Substitutions in a minibinder against the toxin RelE

Target, the addiction module toxin RelE from Nanoarchaeota: MFTIEYTDKVNKFLDKVKNRDPILYKSIVRKIEQIEESPYRFKPLRYDLKHYRRVHVKEPFVLVYKIDEKNRKIIIIDIDHHDKIYKKRFE

Starting binder, 71 residues: MDPNELTVEEEDRYEDILDEHGPEAMAEVEREARAAGEKGPITPSQLEFMASYYIYKQILAAKRERLAAAQ

Co-folded model of the target and the binder:
């Protein structure tokens, strides 16, 4: 069983969105539950991002995560607007 | 039915469409970016992100049309 870990950036984003955009918040929670149930369901990205996976939440937001198999963790890396997230570099 | 996101089953179908049509979408979003004046390099991972969203929007638009027609 994999545990879920959130980056500080994601925790702060979720705290803000929970009250300000509850529809987006519910969409994010639903996708995280899907990821927890089936961590490999969403295909990894390619090229220099091959260790990360992307899933769409309420448009236009995108959630990026990775699987730390060694420590059996799912790390929710970032959630951001599509126009911003595709230019980012992830840890 | 939420017109702003896909169900699990729809996500599975979206992933199949990405596998089949992703390279074509990557070429199309690059052409569109260049036509819009983008002159700098666009990495393959950026093109893949752009193409994945391009296809996702088309699928959502089709879903919204189906939901509207059912009213």
């Amino acid at each position: 069983m994999f545990t879920i870990e959130y980056t500080d950036k994601v925790n702060k984003f979720l705290d803000k969105v929970k009250n300000r955009d509850p529809i987006l918040y519910k969409s994010i929670v639903r996708k995280i539950e899907q990821i927890e149930e089936s961590p490999y369901r969403f295909k990894p990205l390619r090229y220099d991002l091959k260790h990360y996976r992307r899933v769409h939440v309420k448009e236009p937001f995108v959630l990026v995560y990775k699987i730390d198999e060694k420590n059996r963790k799912i790390i929710i890396i970032d959630i951001d607007h599509h126009d911003k997230i595709y230019k980012k570099r992830f840890e | 039915m939420d017109p702003n996101e896909l169900t699990v089953e729809e996500e599975d179908r979206y992933e199949d469409i990405l596998d089949e049509h992703g390279p074509e979408a990557m070429a199309e979003v690059e052409r569109e970016a260049r036509a819009a004046g983008e002159k700098g390099p666009i990495t393959p991972s950026q093109l893949e992100f752009m193409a994945s969203y391009y296809i996702y929007k088309q699928i959502l638009a089709a879903k919204r049309e189906r939901l509207a027609a059912a009213q």

The site is largely basic, with target R30, K31, R41, K43, R46 and R54 facing acidic binder residues, mostly in and near helix 1. Binder helix 2 sets F49 into a hydrophobic patch around target L45, L49 and Y86, then runs past target H56 and E59. All structures and outcomes here are computed estimates, not measurements. Target residues are always labelled as such, and all others are the binder's. Each step starts from the running best and is compared with it.

1. If the binder takes on Y14L and I42L, its predicted engagement with the target is enhanced. In helix 1, L14 still rests against target H56 but lacks the tyrosine's hydrogen bond, while E11 gains one to that histidine's backbone. Loop position 42 makes no lasting contact before or after. The smaller L14 may let helix 1 settle better, though neither substitution is tested alone. Both are carried forward.

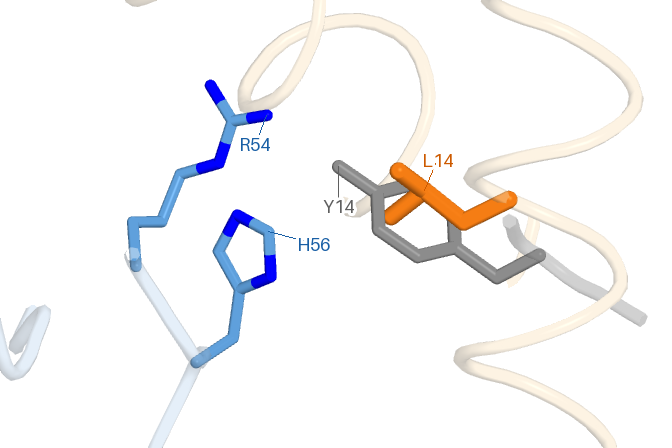
Y14L beside target R54 and H56, with the old side chain gray, the new one orange and target residues blue. Here and below, any dashes link polar atoms that lie close in one sampled model; the text goes by what most predictions agree on, which may be fewer bonds.

2. For this binder, K57R with L60F is predicted to hinder binding. R57 forms a salt bridge with target E59, which the lysine only grazes, but F60, further along helix 2, loses the leucine's packing against the same glutamate. The new bridge may not make up for a poorly fitting ring. Neither is kept.

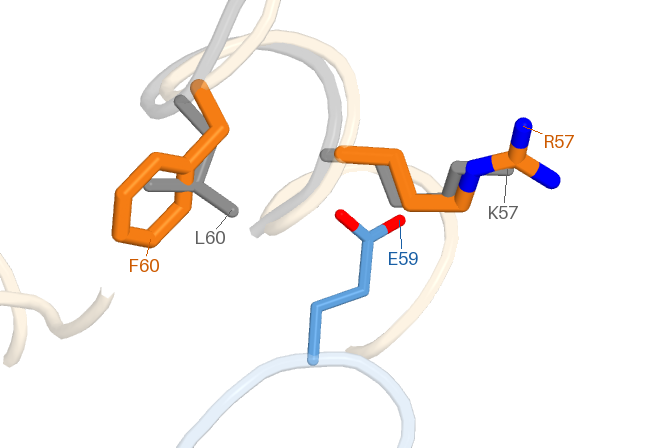
K57R and L60F near target E59.

3. Relative to the running best, E48L with R64K seems in the model to strongly disfavor complex formation. In helix 2, E48 pairs with the charge of target R46 and hydrogen-bonds to its backbone, while R64 pairs with target E59. The variant cannot be placed reliably, so its contacts are unknown. Leucine cannot supply the polar interactions of E48, a plausible but unisolated cause. The pair is dropped.

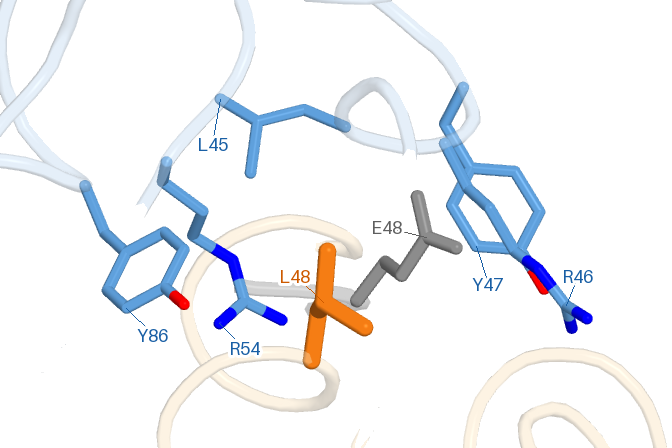
E48L with target L45, R46, Y47, R54 and Y86.

4. Under V8Q, P44H and R64K, predicted affinity goes down. In helix 1, Q8 hydrogen-bonds to target R41 but gives up the valine's contact with target Q34, and D12 loses its salt bridge to that arginine. H44 lies against target Y47 as the proline does, while K64 no longer holds target E59. Losses around either 8 or 64 could be responsible, and the running best stands.

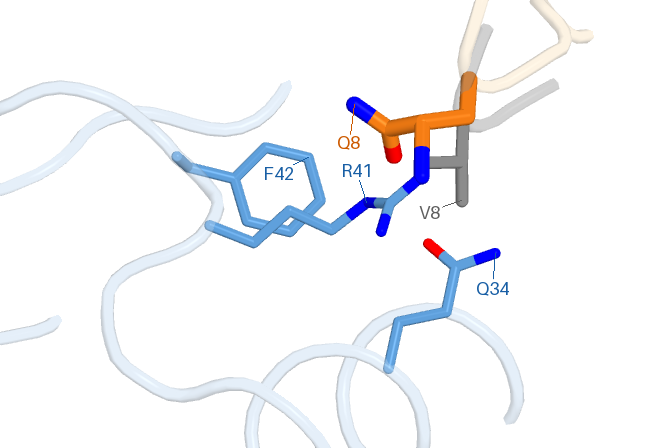
V8Q with target Q34, R41 and F42.

5. With E38D and E48D in place, modelled binding stays about level. Shortening loop residue 38 costs a salt bridge to target K87. D48 keeps the bridge to target R46 and leans on target Y47, but loses the backbone hydrogen bond. Either acid therefore appears workable at 48. Neither substitution is adopted.

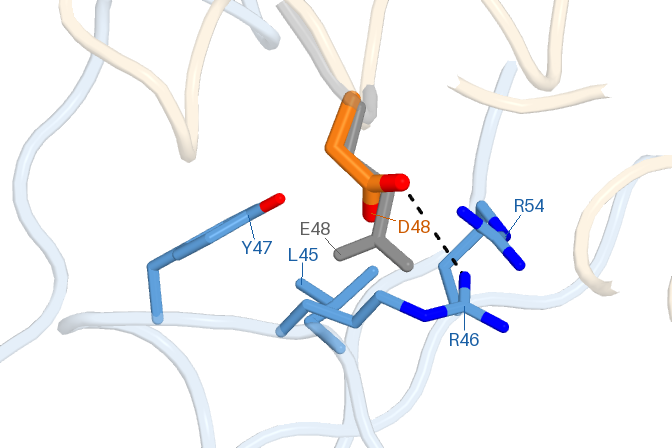
E48D with target L45, R46, Y47 and R54.

6. If the binder takes on L14H and E48K, its engagement is expected to be impaired. H14 only brushes target H56, where leucine packs against it. K48 brings a positive charge toward target R46, and the salt bridge and backbone hydrogen bond disappear. Charge repulsion and looser helix 1 packing may both contribute. Both are discarded.

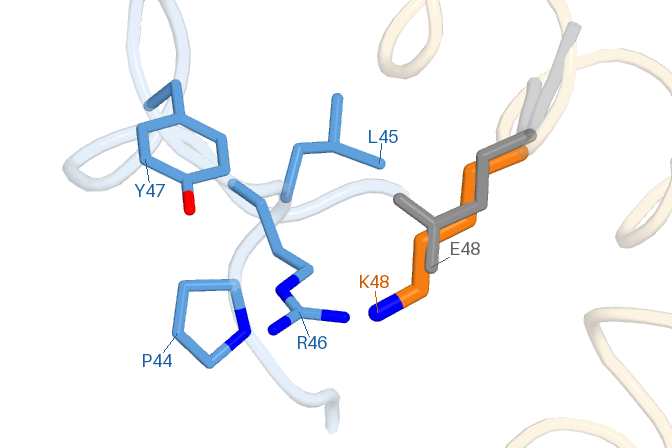
E48K with target P44, L45, R46 and Y47.

7. For this binder, E5Y with E11P hinders computed binding. In the loop before helix 1, Y5 reaches target S27 and K58 but trades a salt bridge with target R30 for a hydrogen bond. P11 loses the glutamate's hold on target K31, F42 and H56, and proline may also distort the helix. Removing acids from this basic stretch is probably costly. The running best is unchanged.

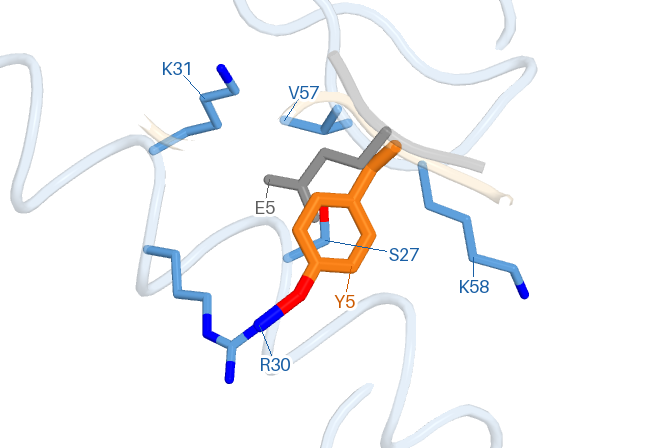
E5Y with target S27, R30, K31 and K58.

8. Relative to the running best, the set E11D, E15D and K57R is predicted to favor complex formation. D11 retains contact with target K31 and F42, though not the hydrogen bonds to target H56. D15 keeps the salt bridge to target R54 and adds a hydrogen bond to the backbone of target K43. R57, like the lysine, hardly reaches target E59. The new backbone bond may explain the gain, but no substitution is isolated. All three are carried forward.

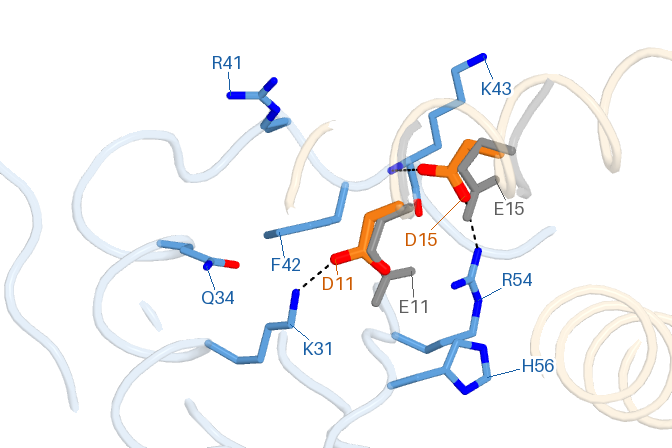
E11D and E15D with target K31, F42, K43, R54 and H56.

9. Under D15T, expected affinity goes down. Threonine still touches target K43, but makes neither the bond to its backbone nor the salt bridge to target R54. Neighboring D16 also loses its bridge to target K43. As the only substitution here, it suggests that position 15 needs a carboxylate as well as packing. D15 stays.

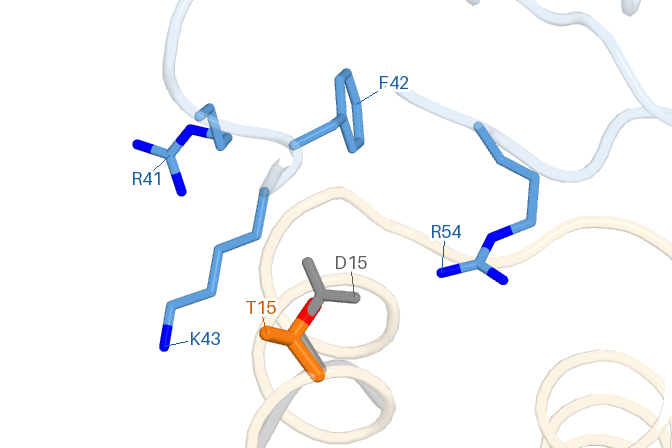
D15T with target R41, F42, K43 and R54.

10. With Y56T and R57K in place, predicted binding falls sharply. From helix 2, Y56 lies across target H56 and E59 and hydrogen-bonds to the backbone of target V57 and E59. The much smaller T56 engages only target H56. Position 57 stays marginal with either side chain, so loss of the ring is the likelier cause. Neither is kept.

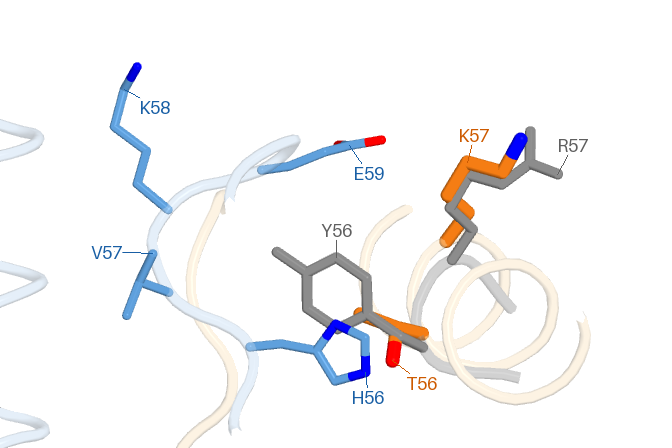
Y56T and R57K with target H56, V57, K58 and E59.

11. If the binder takes on F49L, its modelled engagement is roughly preserved. Phenylalanine spans target L45, L49, V62, V64, I85 and Y86, whereas leucine holds only target L45 and Y86. The patch seems to accept a smaller hydrophobic side chain without being completely filled. The running best keeps F49.

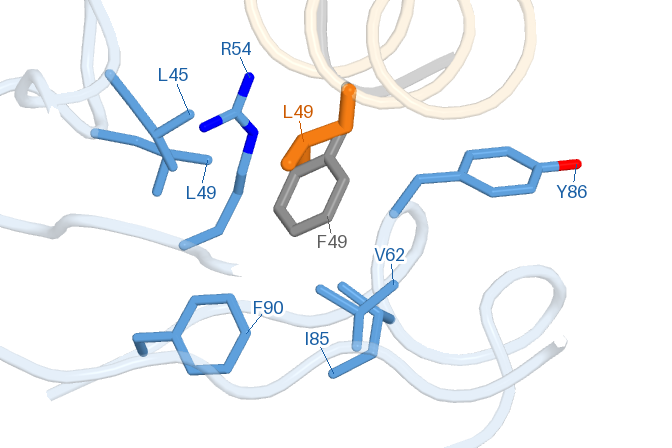
F49L with target L45, L49, V62, I85 and Y86.

12. For this binder, combining L6D, Y56V and L60F is predicted to hinder binding severely. No dependable arrangement of the complex emerges. In the running best, the backbone of loop residue L6 bonds to target K31, Y56 covers target H56, and L60 meets target E59. Removing the ring at 56 echoes step 10, but the three effects cannot be separated. All are dropped.

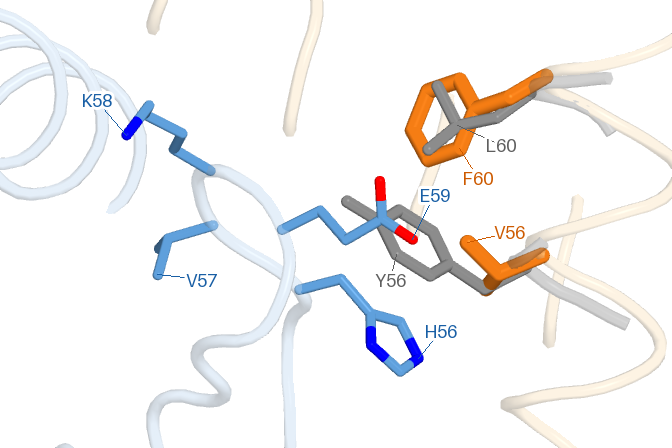
Y56V and L60F, laid onto the earlier design's pose, with target H56, V57, K58 and E59.

13. Relative to the running best, D19V with F49Y seems by computation to disfavor complex formation. In helix 1, V19 loses the salt bridge and most of the contact with target K43. Y49 stays in the hydrophobic patch and meets target R54, but no longer target V62 and V64. The hydroxyl may suit these nonpolar surroundings poorly, though position 19 could also be responsible. Neither is retained.

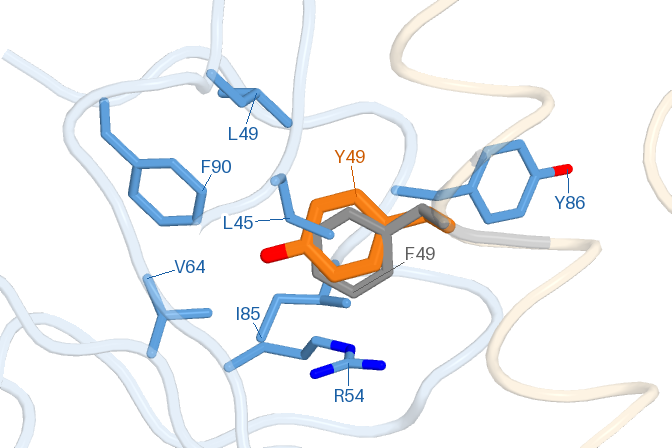
F49Y with target L45, L49, R54, V64, I85 and Y86.

14. Under F49Y, Y56F and L60F, predicted affinity goes down steeply. These helix 2 substitutions add a hydroxyl at the hydrophobic patch, remove one beside target V57, and enlarge the residue next to target E59. The modelled complex is too uncertain for contacts to explain the result. F49Y and L60F each appear in earlier setbacks, always with other substitutions. The running best stands.

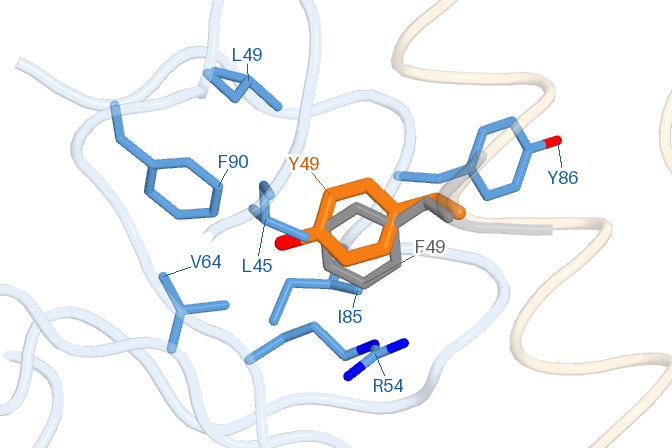
F49Y among target L45, L49, I85, Y86 and F90.

15. With Y56F alone in place, computed binding stays about level. Phenylalanine keeps the packing on target H56 and E59 and loses the hydrogen bonds to the target backbone. Read with steps 10 and 12, this suggests that the ring matters much more than its hydroxyl. It also shows that Y56F alone does not account for step 14. Y56 stays.

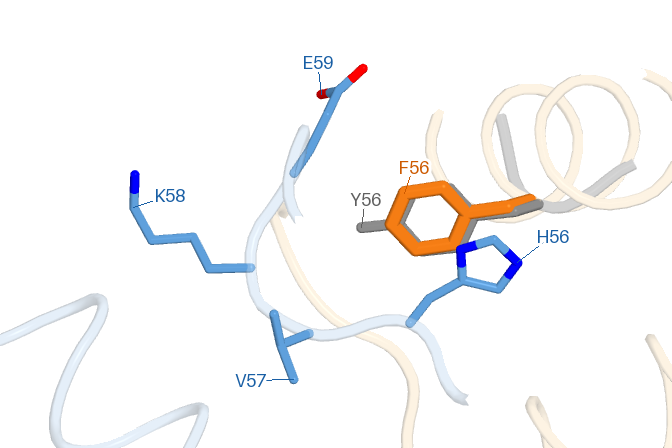
Y56F with target H56, V57, K58 and E59.

16. If the binder takes on D12L, its engagement is predicted to be enhanced. This helix 1 position exchanges a salt bridge with target R41 for packing against target R41 and F42. An exposed salt bridge competes with water, so covering the arginine's aliphatic stem and the adjacent ring may be worth more. D12L is carried forward.

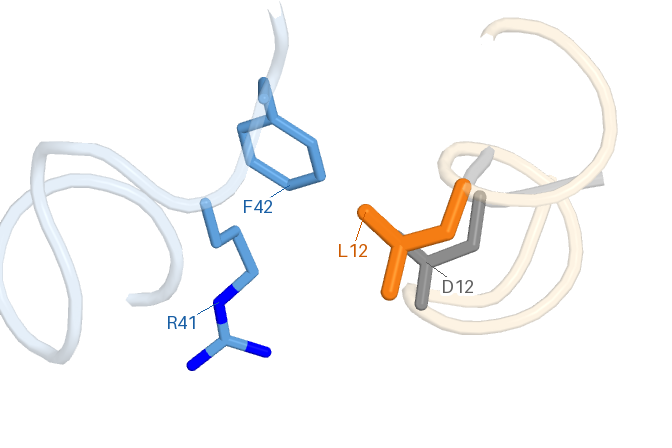
D12L with target R41 and F42.

17. For this binder, D19Y with F49L is predicted to help binding. Y19 gives up salt bridges to target K43 and R46, instead lying against that arginine and hydrogen-bonding to it through its own backbone. E48 loses its bridge to target R46 but gains contact with target L45. Binder L49 covers less of the patch than phenylalanine, touching target L45, L49 and Y86. Since F49L alone is neutral in step 11, D19Y is the likelier source of the gain, although the background differs. Both are kept.

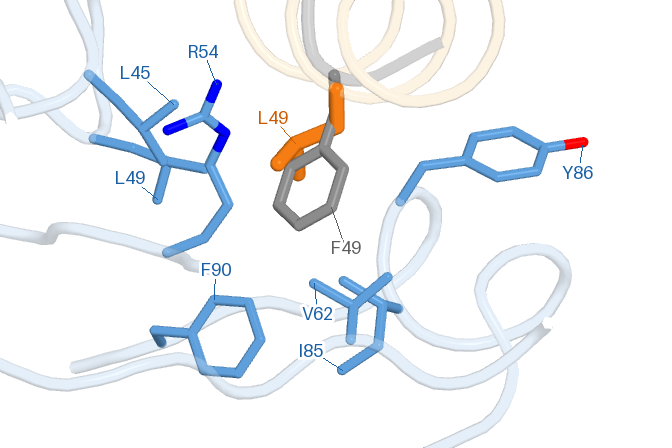
F49L among target L45, L49, R54 and Y86.

The best design overall carries E11D, D12L, Y14L, E15D, D19Y, I42L, F49L and K57R. It has a confidently modelled interface and is predicted to bind far better than the start.

Final binder: MDPNELTVEEDLRLDDILYEHGPEAMAEVEREARAAGEKGPLTPSQLELMASYYIYRQILAAKRERLAAAQ

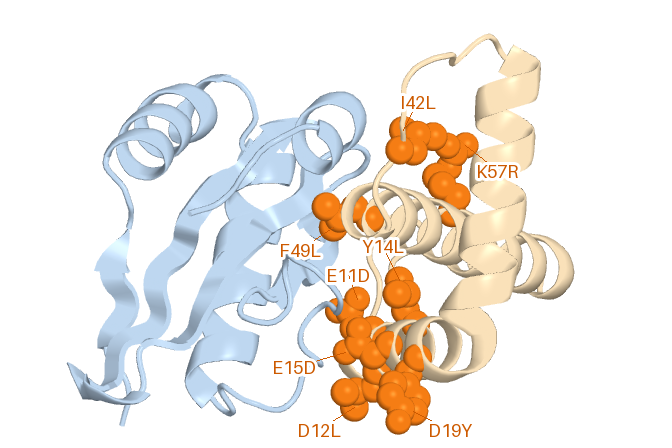
The whole final complex, with the target pale blue, the binder pale orange and side chains that differ from the start as orange spheres.

In and near helix 1, the predictions favor acids at 5, 11 and 15, facing target R30, K31 and R54, with the clearest evidence at 15. Yet this basic site also rewards packing: leucine at 12 against target F42, and probably tyrosine at 19 against target R46, do better than aspartate.

On helix 2, they favor an acid at 48 beside target R46, leucine or phenylalanine at 49 against target L45 and Y86, and an aromatic ring at 56 over target H56. Arginine at 64, paired with target E59, also appears worth keeping. They argue against threonine at 15 and, on evidence from combined substitutions only, against proline at 11, leucine or lysine at 48, tyrosine at 49, small side chains at 56 and phenylalanine at 60.